# A nanobody against an archaeal ArnR1-like winged helix-turn-helix protein

The starting design was a 125-residue nanobody, modelled with CDR1 and CDR3 against an archaeal ArnR1-like winged helix-turn-helix domain-containing protein.

Target sequence: MSEPSFSVDASVLIGEGGVKLLIALRMGATTIEEVARLSGLNERVARAKFNTLQELGLVKEKEGRITLSSKGKTILEEVILECLRT

Starting nanobody: QVQLVESGGGLVQTGGSLRLSCAASGRHFSVYDMGWFRQAPGKEREFVSSINDDGSRTFYANSVKGRFTISRDNAKNTVYLQMNSLKAEDTAVYYCAANLFDNVDVRDQGIYLYWGQGTQVTVSS

Predicted complex (target, then binder):
Amino acid sequence: MSEPSFSVDASVLIGEGGVKLLIALRMGATTIEEVARLSGLNERVARAKFNTLQELGLVKEKEGRITLSSKGKTILEEVILECLRT
Amino acid sequence: QVQLVESGGGLVQTGGSLRLSCAASGRHFSVYDMGWFRQAPGKEREFVSSINDDGSRTFYANSVKGRFTISRDNAKNTVYLQMNSLKAEDTAVYYCAANLFDNVDVRDQGIYLYWGQGTQVTVSS
Repeated sequence: MSEPSFSVDASVLIGEGGVKLLIALRMGATTIEEVARLSGLNERVARAKFNTLQELGLVKEKEGRITLSSKGKTILEEVILECLRT
Repeated sequence: QVQLVESGGGLVQTGGSLRLSCAASGRHFSVYDMGWFRQAPGKEREFVSSINDDGSRTFYANSVKGRFTISRDNAKNTVYLQMNSLKAEDTAVYYCAANLFDNVDVRDQGIYLYWGQGTQVTVSS
């Protein structure tokens, strides 16, 4: 009998800081300064985490404005669903 | 959240062909990159093939290049694996999996968020 399917939590894959950054963007942040303020990260840490999430295709930057990509919106949905399960 | 169900497995002779399907239910199928993995008895699960969200990029394990073709139909929420020139070594349970990350090693099982239950492929001589 084949092993049943399993999944790994999305929040584990992107990490706590990454989740905070995605949430800040969902809340309306559009700059690294705003993300740092909303997430409680210093700006250098926020920029580093943004760069990692950008490589993963979850966030975008255009003309100084940062936003969630379609994949970023989708993975944040998964994180929210994880938080709502009890 | 996405649920994945594989179908199309079965018993086939060496040199034969099978087409596996992976039906997805849930939201946003067209955003996910998809992969096929397989696990033979007593062996670790191994990468077979992957396809990105719009189908423009595909990857194959060296052992299946030229024999297997991955494709997807986003209107039907389905991924396919056409397997030709089957060999005994292709005998395994085949799993479909879904990933959201760009610029990752698609052969790494750890990046995939959702997995199907698997479908058995048996190639007899």

CDR1 lay along the target helix bearing Lys71, Thr74, Glu77 and Glu78. From CDR3, Phe101 reached a hydrophobic patch formed by target Leu13, Ile14, Leu56, Leu58 and Ile75.

All structures and binding outcomes here were computed predictions, not measurements. Each mutant was built on, and compared with, the best design so far, called the baseline. Mutations were always in the nanobody, and numbering is sequential along each chain rather than by an antibody scheme.

## The Lys71 region and the end of CDR3

V31D+D102N changed two neighbours of target Lys71: Val31 rested against it, and Asp102 formed a salt bridge with it. Predicted recognition of the target improved, and this mutant became the baseline. Asp31 hydrogen-bonded to target Ser70 and Thr74, while Asn102 hydrogen-bonded to Lys71 and kept a backbone bond to target Leu56. The two hydroxyls plausibly suited a polar partner better than valine.

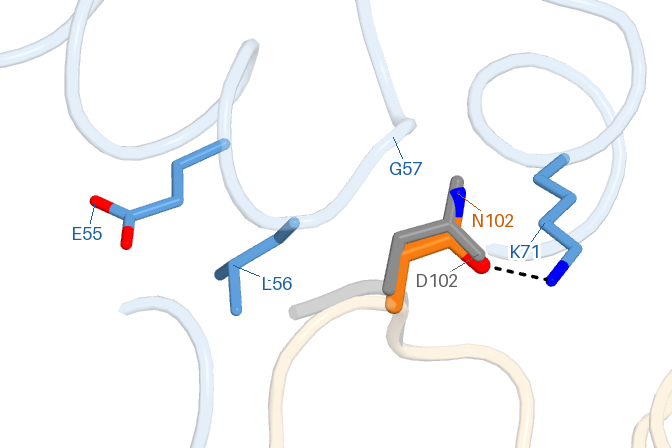
D102N, with the old side chain gray, the new one orange, and target Glu55, Leu56, Gly57 and Lys71 blue. Only one of the repeated predictions is pictured each time, with dashes for its possible hydrogen bonds; the text goes by what most predictions agree on, which may be fewer bonds.

H28N+L113Q replaced His28, which contacted target Thr74 and Glu77, and Leu113, which lay against target Ala10 and made a backbone hydrogen bond to Ser7. The baseline was predicted to remain much the better binder. Asn28 kept the histidine's contacts, but Gln113 only grazed the target, making position 113 the likelier cause.

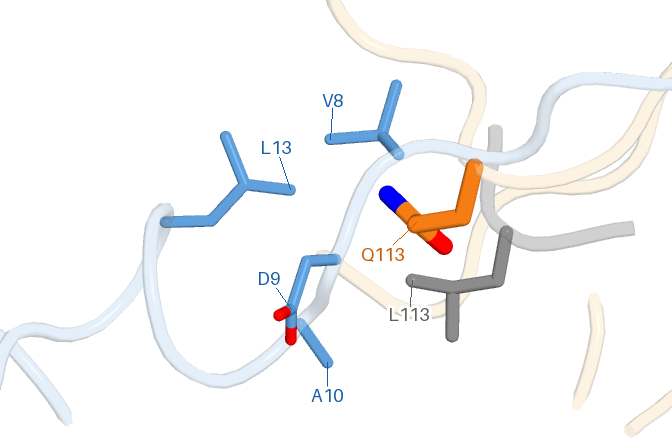
L113Q beside target Val8, Asp9, Ala10 and Leu13.

G110R+Y114G altered Gly110, which brushed target Val8 and Leu13, and Tyr114, which hydrogen-bonded to target Glu78. The mutant was expected to surpass the baseline in binding, and both mutations were carried forward. Arg110 found no lasting partner and Gly114 hardly reached the target, but binder Leu113 now met target Ile75. Removing the ring may have let the loop settle differently.

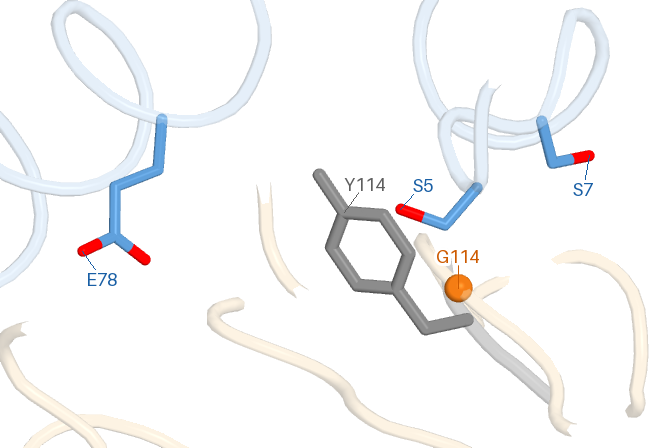
Y114G with target Ser5, Ser7 and Glu78.

R27L+Y112R changed Arg27 and Tyr112, in marginal contact with target Glu78 and Ser7, respectively. The computed effect on binding was strongly unfavorable. The mutant could not be placed reliably on the target, and the faint original contacts did not explain why.

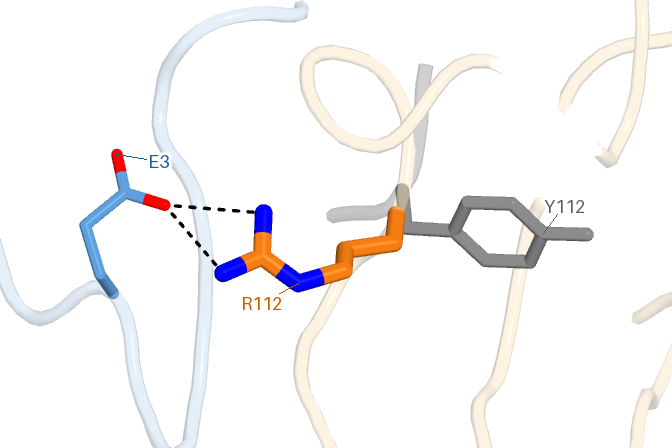
Y112R with target Glu3.

## The hydrophobic patch and its rim

F101L+N103F changed Phe101, in the hydrophobic patch, and Asn103, which hydrogen-bonded to the backbone of target Glu55. Predicted binding deteriorated sharply. Leu101 reached only target Leu13 and Leu58, and Phe103 could not supply the hydrogen bond. Either loss might have mattered in this setting.

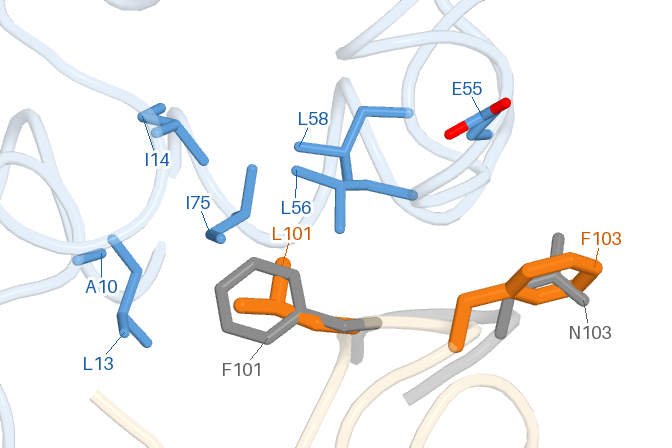
F101L+N103F among target Leu13, Ile14, Glu55, Leu56, Leu58 and Ile75.

L100Y+L113D replaced two leucines that touched target Ile75, with Leu100 also meeting Lys71 and Thr74. Modelled recognition was far poorer than in the baseline. No dependable pose emerged, though a bulky ring and a carboxylate were both plausibly poor neighbours for Ile75.

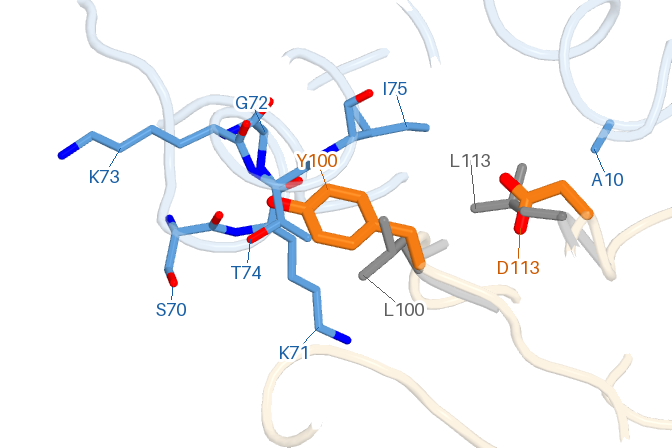
L100Y+L113D laid onto the earlier design's pose, near target Ala10, Lys71, Thr74 and Ile75.

D33F+N102R changed two partners of target Lys71, the salt-bridged Asp33 and the hydrogen-bonded Asn102. The baseline stayed the better predicted binder. Phe33 scarcely reached the lysine, and Arg102 put a positive charge beside it, probably trading attraction for repulsion.

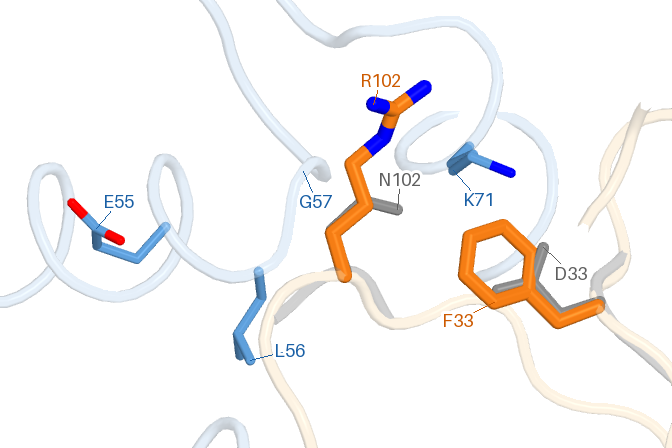
D33F+N102R near target Leu56, Gly57 and Lys71.

D31E+F101P altered Asp31, bonded to target Ser70 and Thr74, and Phe101 in the patch. The mutant was expected to fall far short of the baseline in binding. Glu31 preserved those bonds, whereas Pro101 lost target Ile14 and Leu58. Proline's short reach and constrained backbone were the likelier problem.

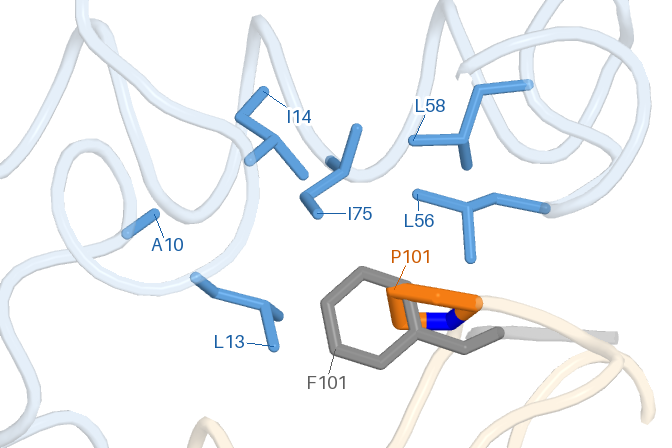
F101P among target Leu13, Ile14, Leu56, Leu58 and Ile75.

D31S+L113A shortened Asp31, at target Ser70 and Thr74, and Leu113, against target Ile75. The predicted effect on binding was about neutral, and the baseline was retained. In a shifted pose, Ser31 still bonded to Thr74, Ala113 made little contact, and binder Asp53 reached target Lys71. The rearrangement may have offset the losses.

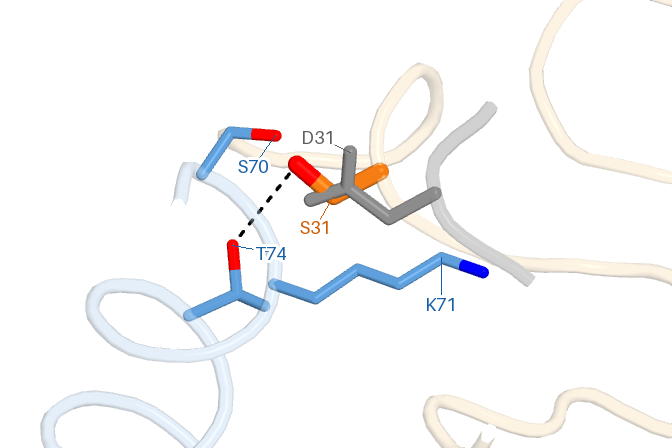
D31S beside target Ser70, Lys71 and Thr74.

F101L+L113T replaced Phe101 in the patch and Leu113 on target Ile75. Predicted binding improved, and this mutant became the baseline. The pose shifted: Leu101 contacted target Leu13, Leu56 and Leu58, while Thr113 met target Ala10 and Leu13 and hydrogen-bonded to Glu78. Binder framework residues Arg45 and Tyr95 gained contact with target Phe6. Threonine's methyl and hydroxyl plausibly suited this mixed surface. F101L had fared badly alongside N103F, so its partner mutation evidently mattered.

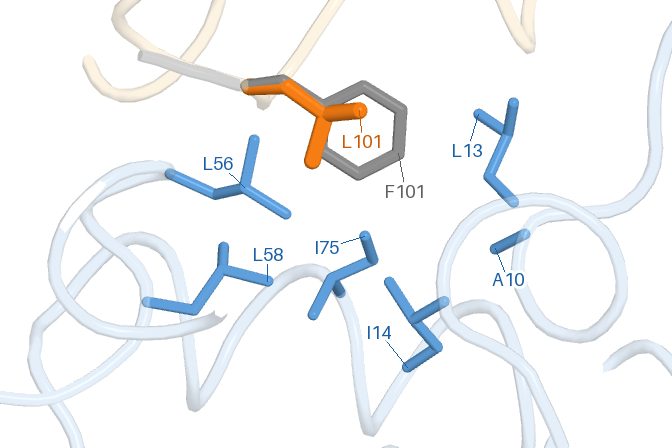
F101L among target Ala10, Leu13, Leu56, Leu58 and Ile75.

## The helix face from Lys71 to Glu78

L100M+N102S changed Leu100, on target Thr74 and Ile75, and Asn102, against target Leu56, Gly57 and Lys71. Computed recognition was much poorer than in the baseline. Met100 kept the leucine's contacts and extended to target Glu78. Ser102 kept the backbone bond but lost Gly57 and Lys71, suggesting that it was too short, although methionine may have contributed.

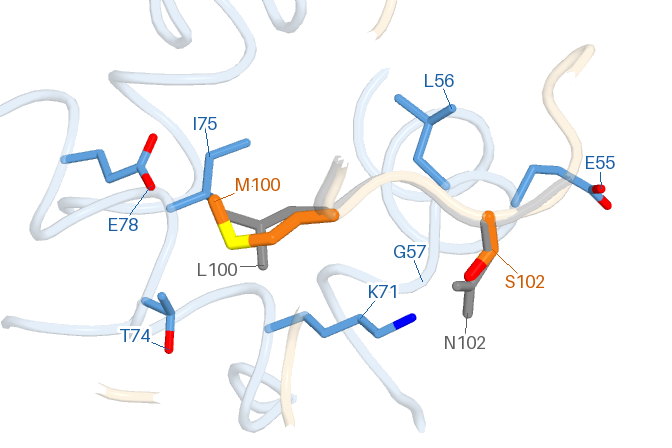
L100M+N102S with target Leu56, Gly57, Lys71, Thr74, Ile75 and Glu78.

Y32R+L100E replaced Tyr32, which touched target Thr74 and hydrogen-bonded to Glu78, and Leu100, on Thr74 and Ile75. The baseline was predicted to bind far better. Arg32 formed a salt bridge with Glu78, but Glu100 lost Ile75 and sat close to that same acid. Repulsion and lost hydrophobic contact probably outweighed the new pairing.

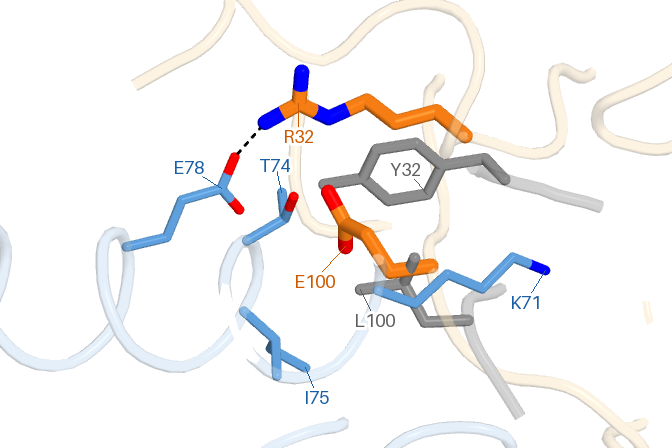
Y32R+L100E along target Lys71, Thr74, Ile75 and Glu78.

D31S+L100W altered Asp31, bonded to target Ser70, Lys71 and Thr74, and Leu100, on Thr74 and Ile75. Binding was expected to fall well below the baseline's, and the modelled placement was uncertain. Since D31S had been tolerated in another pairing, tryptophan's bulk was the stronger suspect.

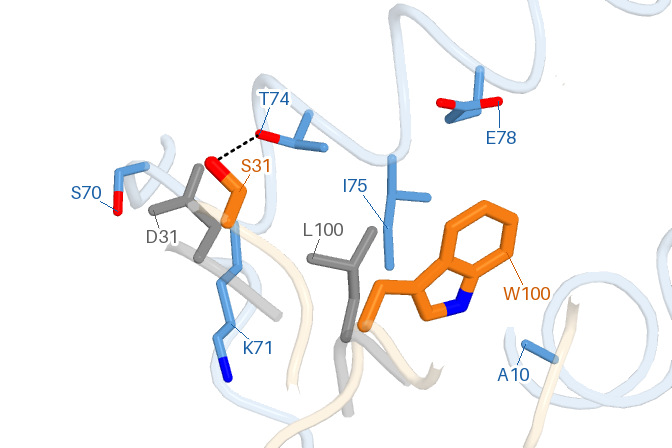
D31S+L100W near target Ser70, Lys71, Thr74 and Ile75.

## The Leu56 loop and the N-terminal segment

N102I+I111R changed Asn102, hydrogen-bonded to target Lys71, and Ile111, which skimmed target Leu13. The predicted effect on binding was heavily unfavorable. Ile102 kept the packing and backbone bond but lost the bond to Lys71, while Arg111 stayed peripheral. Depriving the lysine of a polar partner may have been costly.

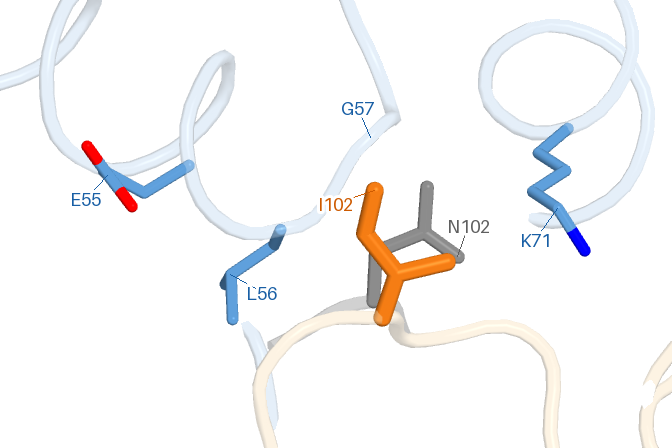
N102I beside target Glu55, Leu56, Gly57 and Lys71.

I111A+T113P replaced Ile111, lightly touching target Leu13, and Thr113, which engaged target Ala10, Leu13 and Glu78. Modelled binding deteriorated greatly. Ala111 had no stable contact, Pro113 only brushed target Val8, and binder Arg45 and Tyr95 left target Phe6. Threonine may have helped hold the framework in place.

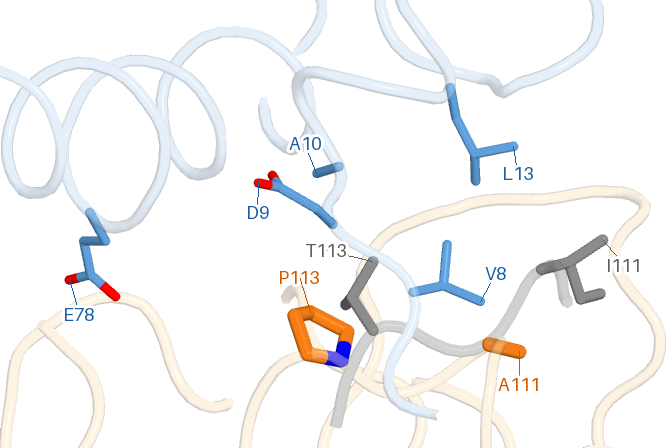
I111A+T113P near target Val8, Ala10, Leu13 and Glu78.

D31N+V104T changed Asp31, at target Ser70, Lys71 and Thr74, and Val104, which grazed target Leu56. Predicted recognition was poorer than in the baseline. Asn31 kept the bonds to both hydroxyls but lost Lys71, and Thr104 remained marginal. Losing a negative charge near the lysine was a possible cause, although serine had been tolerated here in an earlier pose.

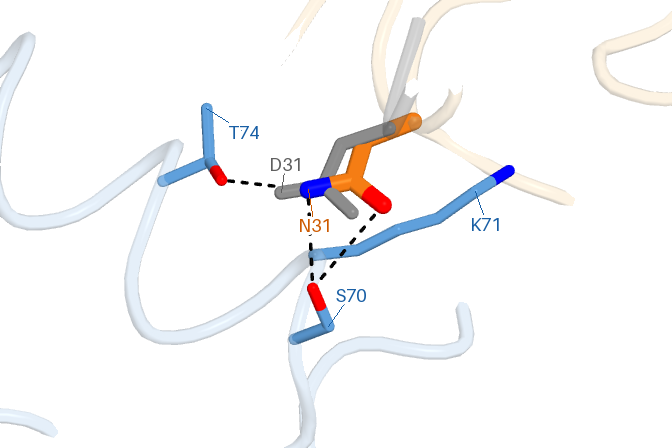
D31N beside target Ser70, Lys71 and Thr74.

N102D+R110G restored the starting residues in place of Asn102, bonded to target Lys71, and Arg110, loosely near target Val8 and Leu13. The mutant roughly matched the baseline as a predicted binder and was not adopted. Asp102 formed a salt bridge with Lys71, and Gly110 stayed peripheral. This hinted that V31D and Y114G had driven the earlier gains, though neither was tested alone.

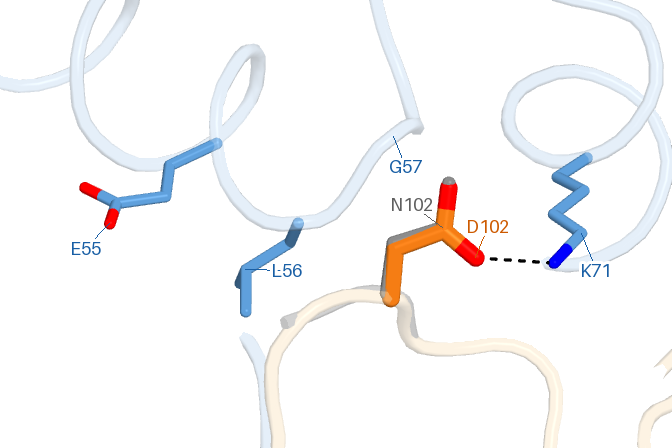
N102D with target Glu55, Leu56, Gly57 and Lys71.

V104I+T113K replaced Val104, at the edge of target Leu56, and Thr113, against target Ala10, Leu13 and Glu78. The mutant was expected to fall far short of the baseline in binding. Both new residues made only glancing contact, and binder Arg45 and Tyr95 again lost target Phe6. Lys113 formed no salt bridge with Glu78, perhaps being too long for the site.

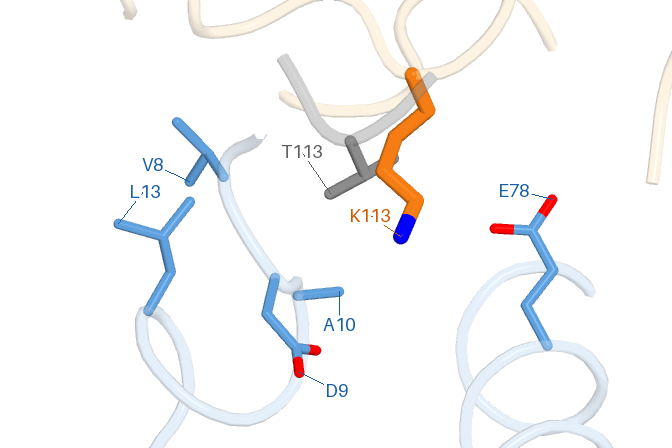
T113K near target Val8, Ala10, Leu13 and Glu78.

## The whole interface

The best design carried V31D+F101L+D102N+G110R+L113T+Y114G. It was predicted to bind far better than the start, with a confidently modelled interface.

Final nanobody: QVQLVESGGGLVQTGGSLRLSCAASGRHFSDYDMGWFRQAPGKEREFVSSINDDGSRTFYANSVKGRFTISRDNAKNTVYLQMNSLKAEDTAVYYCAANLLNNVDVRDQRIYTGWGQGTQVTVSS

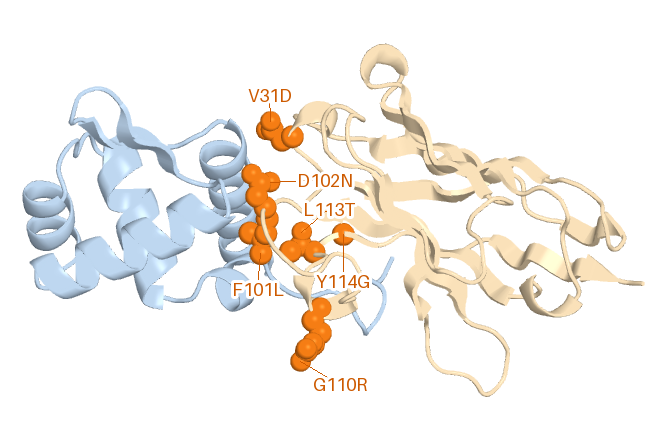
The final complex, with the target pale blue, the binder pale orange and side chains that differ from the start as orange spheres.

Because mutations came in pairs, preferences at single positions remained inferences. The predictions favored a hydrophobic centre, with binder Leu100 on target Thr74 and Ile75, and leucine or phenylalanine at 101 on the Leu13, Leu56 and Leu58 patch. Around target Lys71 they favored acidic or hydrogen-bonding partners: binder Asp31, Asp33, Asp53, and asparagine or aspartate at 102. Binder His28, Tyr32 and Asn103 supplied hydrogen bonds to target Glu77, Glu78 and the Glu55 backbone, respectively. Compact threonine at 113, paired with Leu101, accompanied framework contact with target Phe6.

The predictions disfavored mutants that replaced Leu100 with an aromatic, acidic or longer side chain, put proline at 101, or put proline, glutamine or a charge at 113. They also disfavored those that removed the hydrogen bond from binder Asn103, or left position 102 positively charged or unable to bond to target Lys71.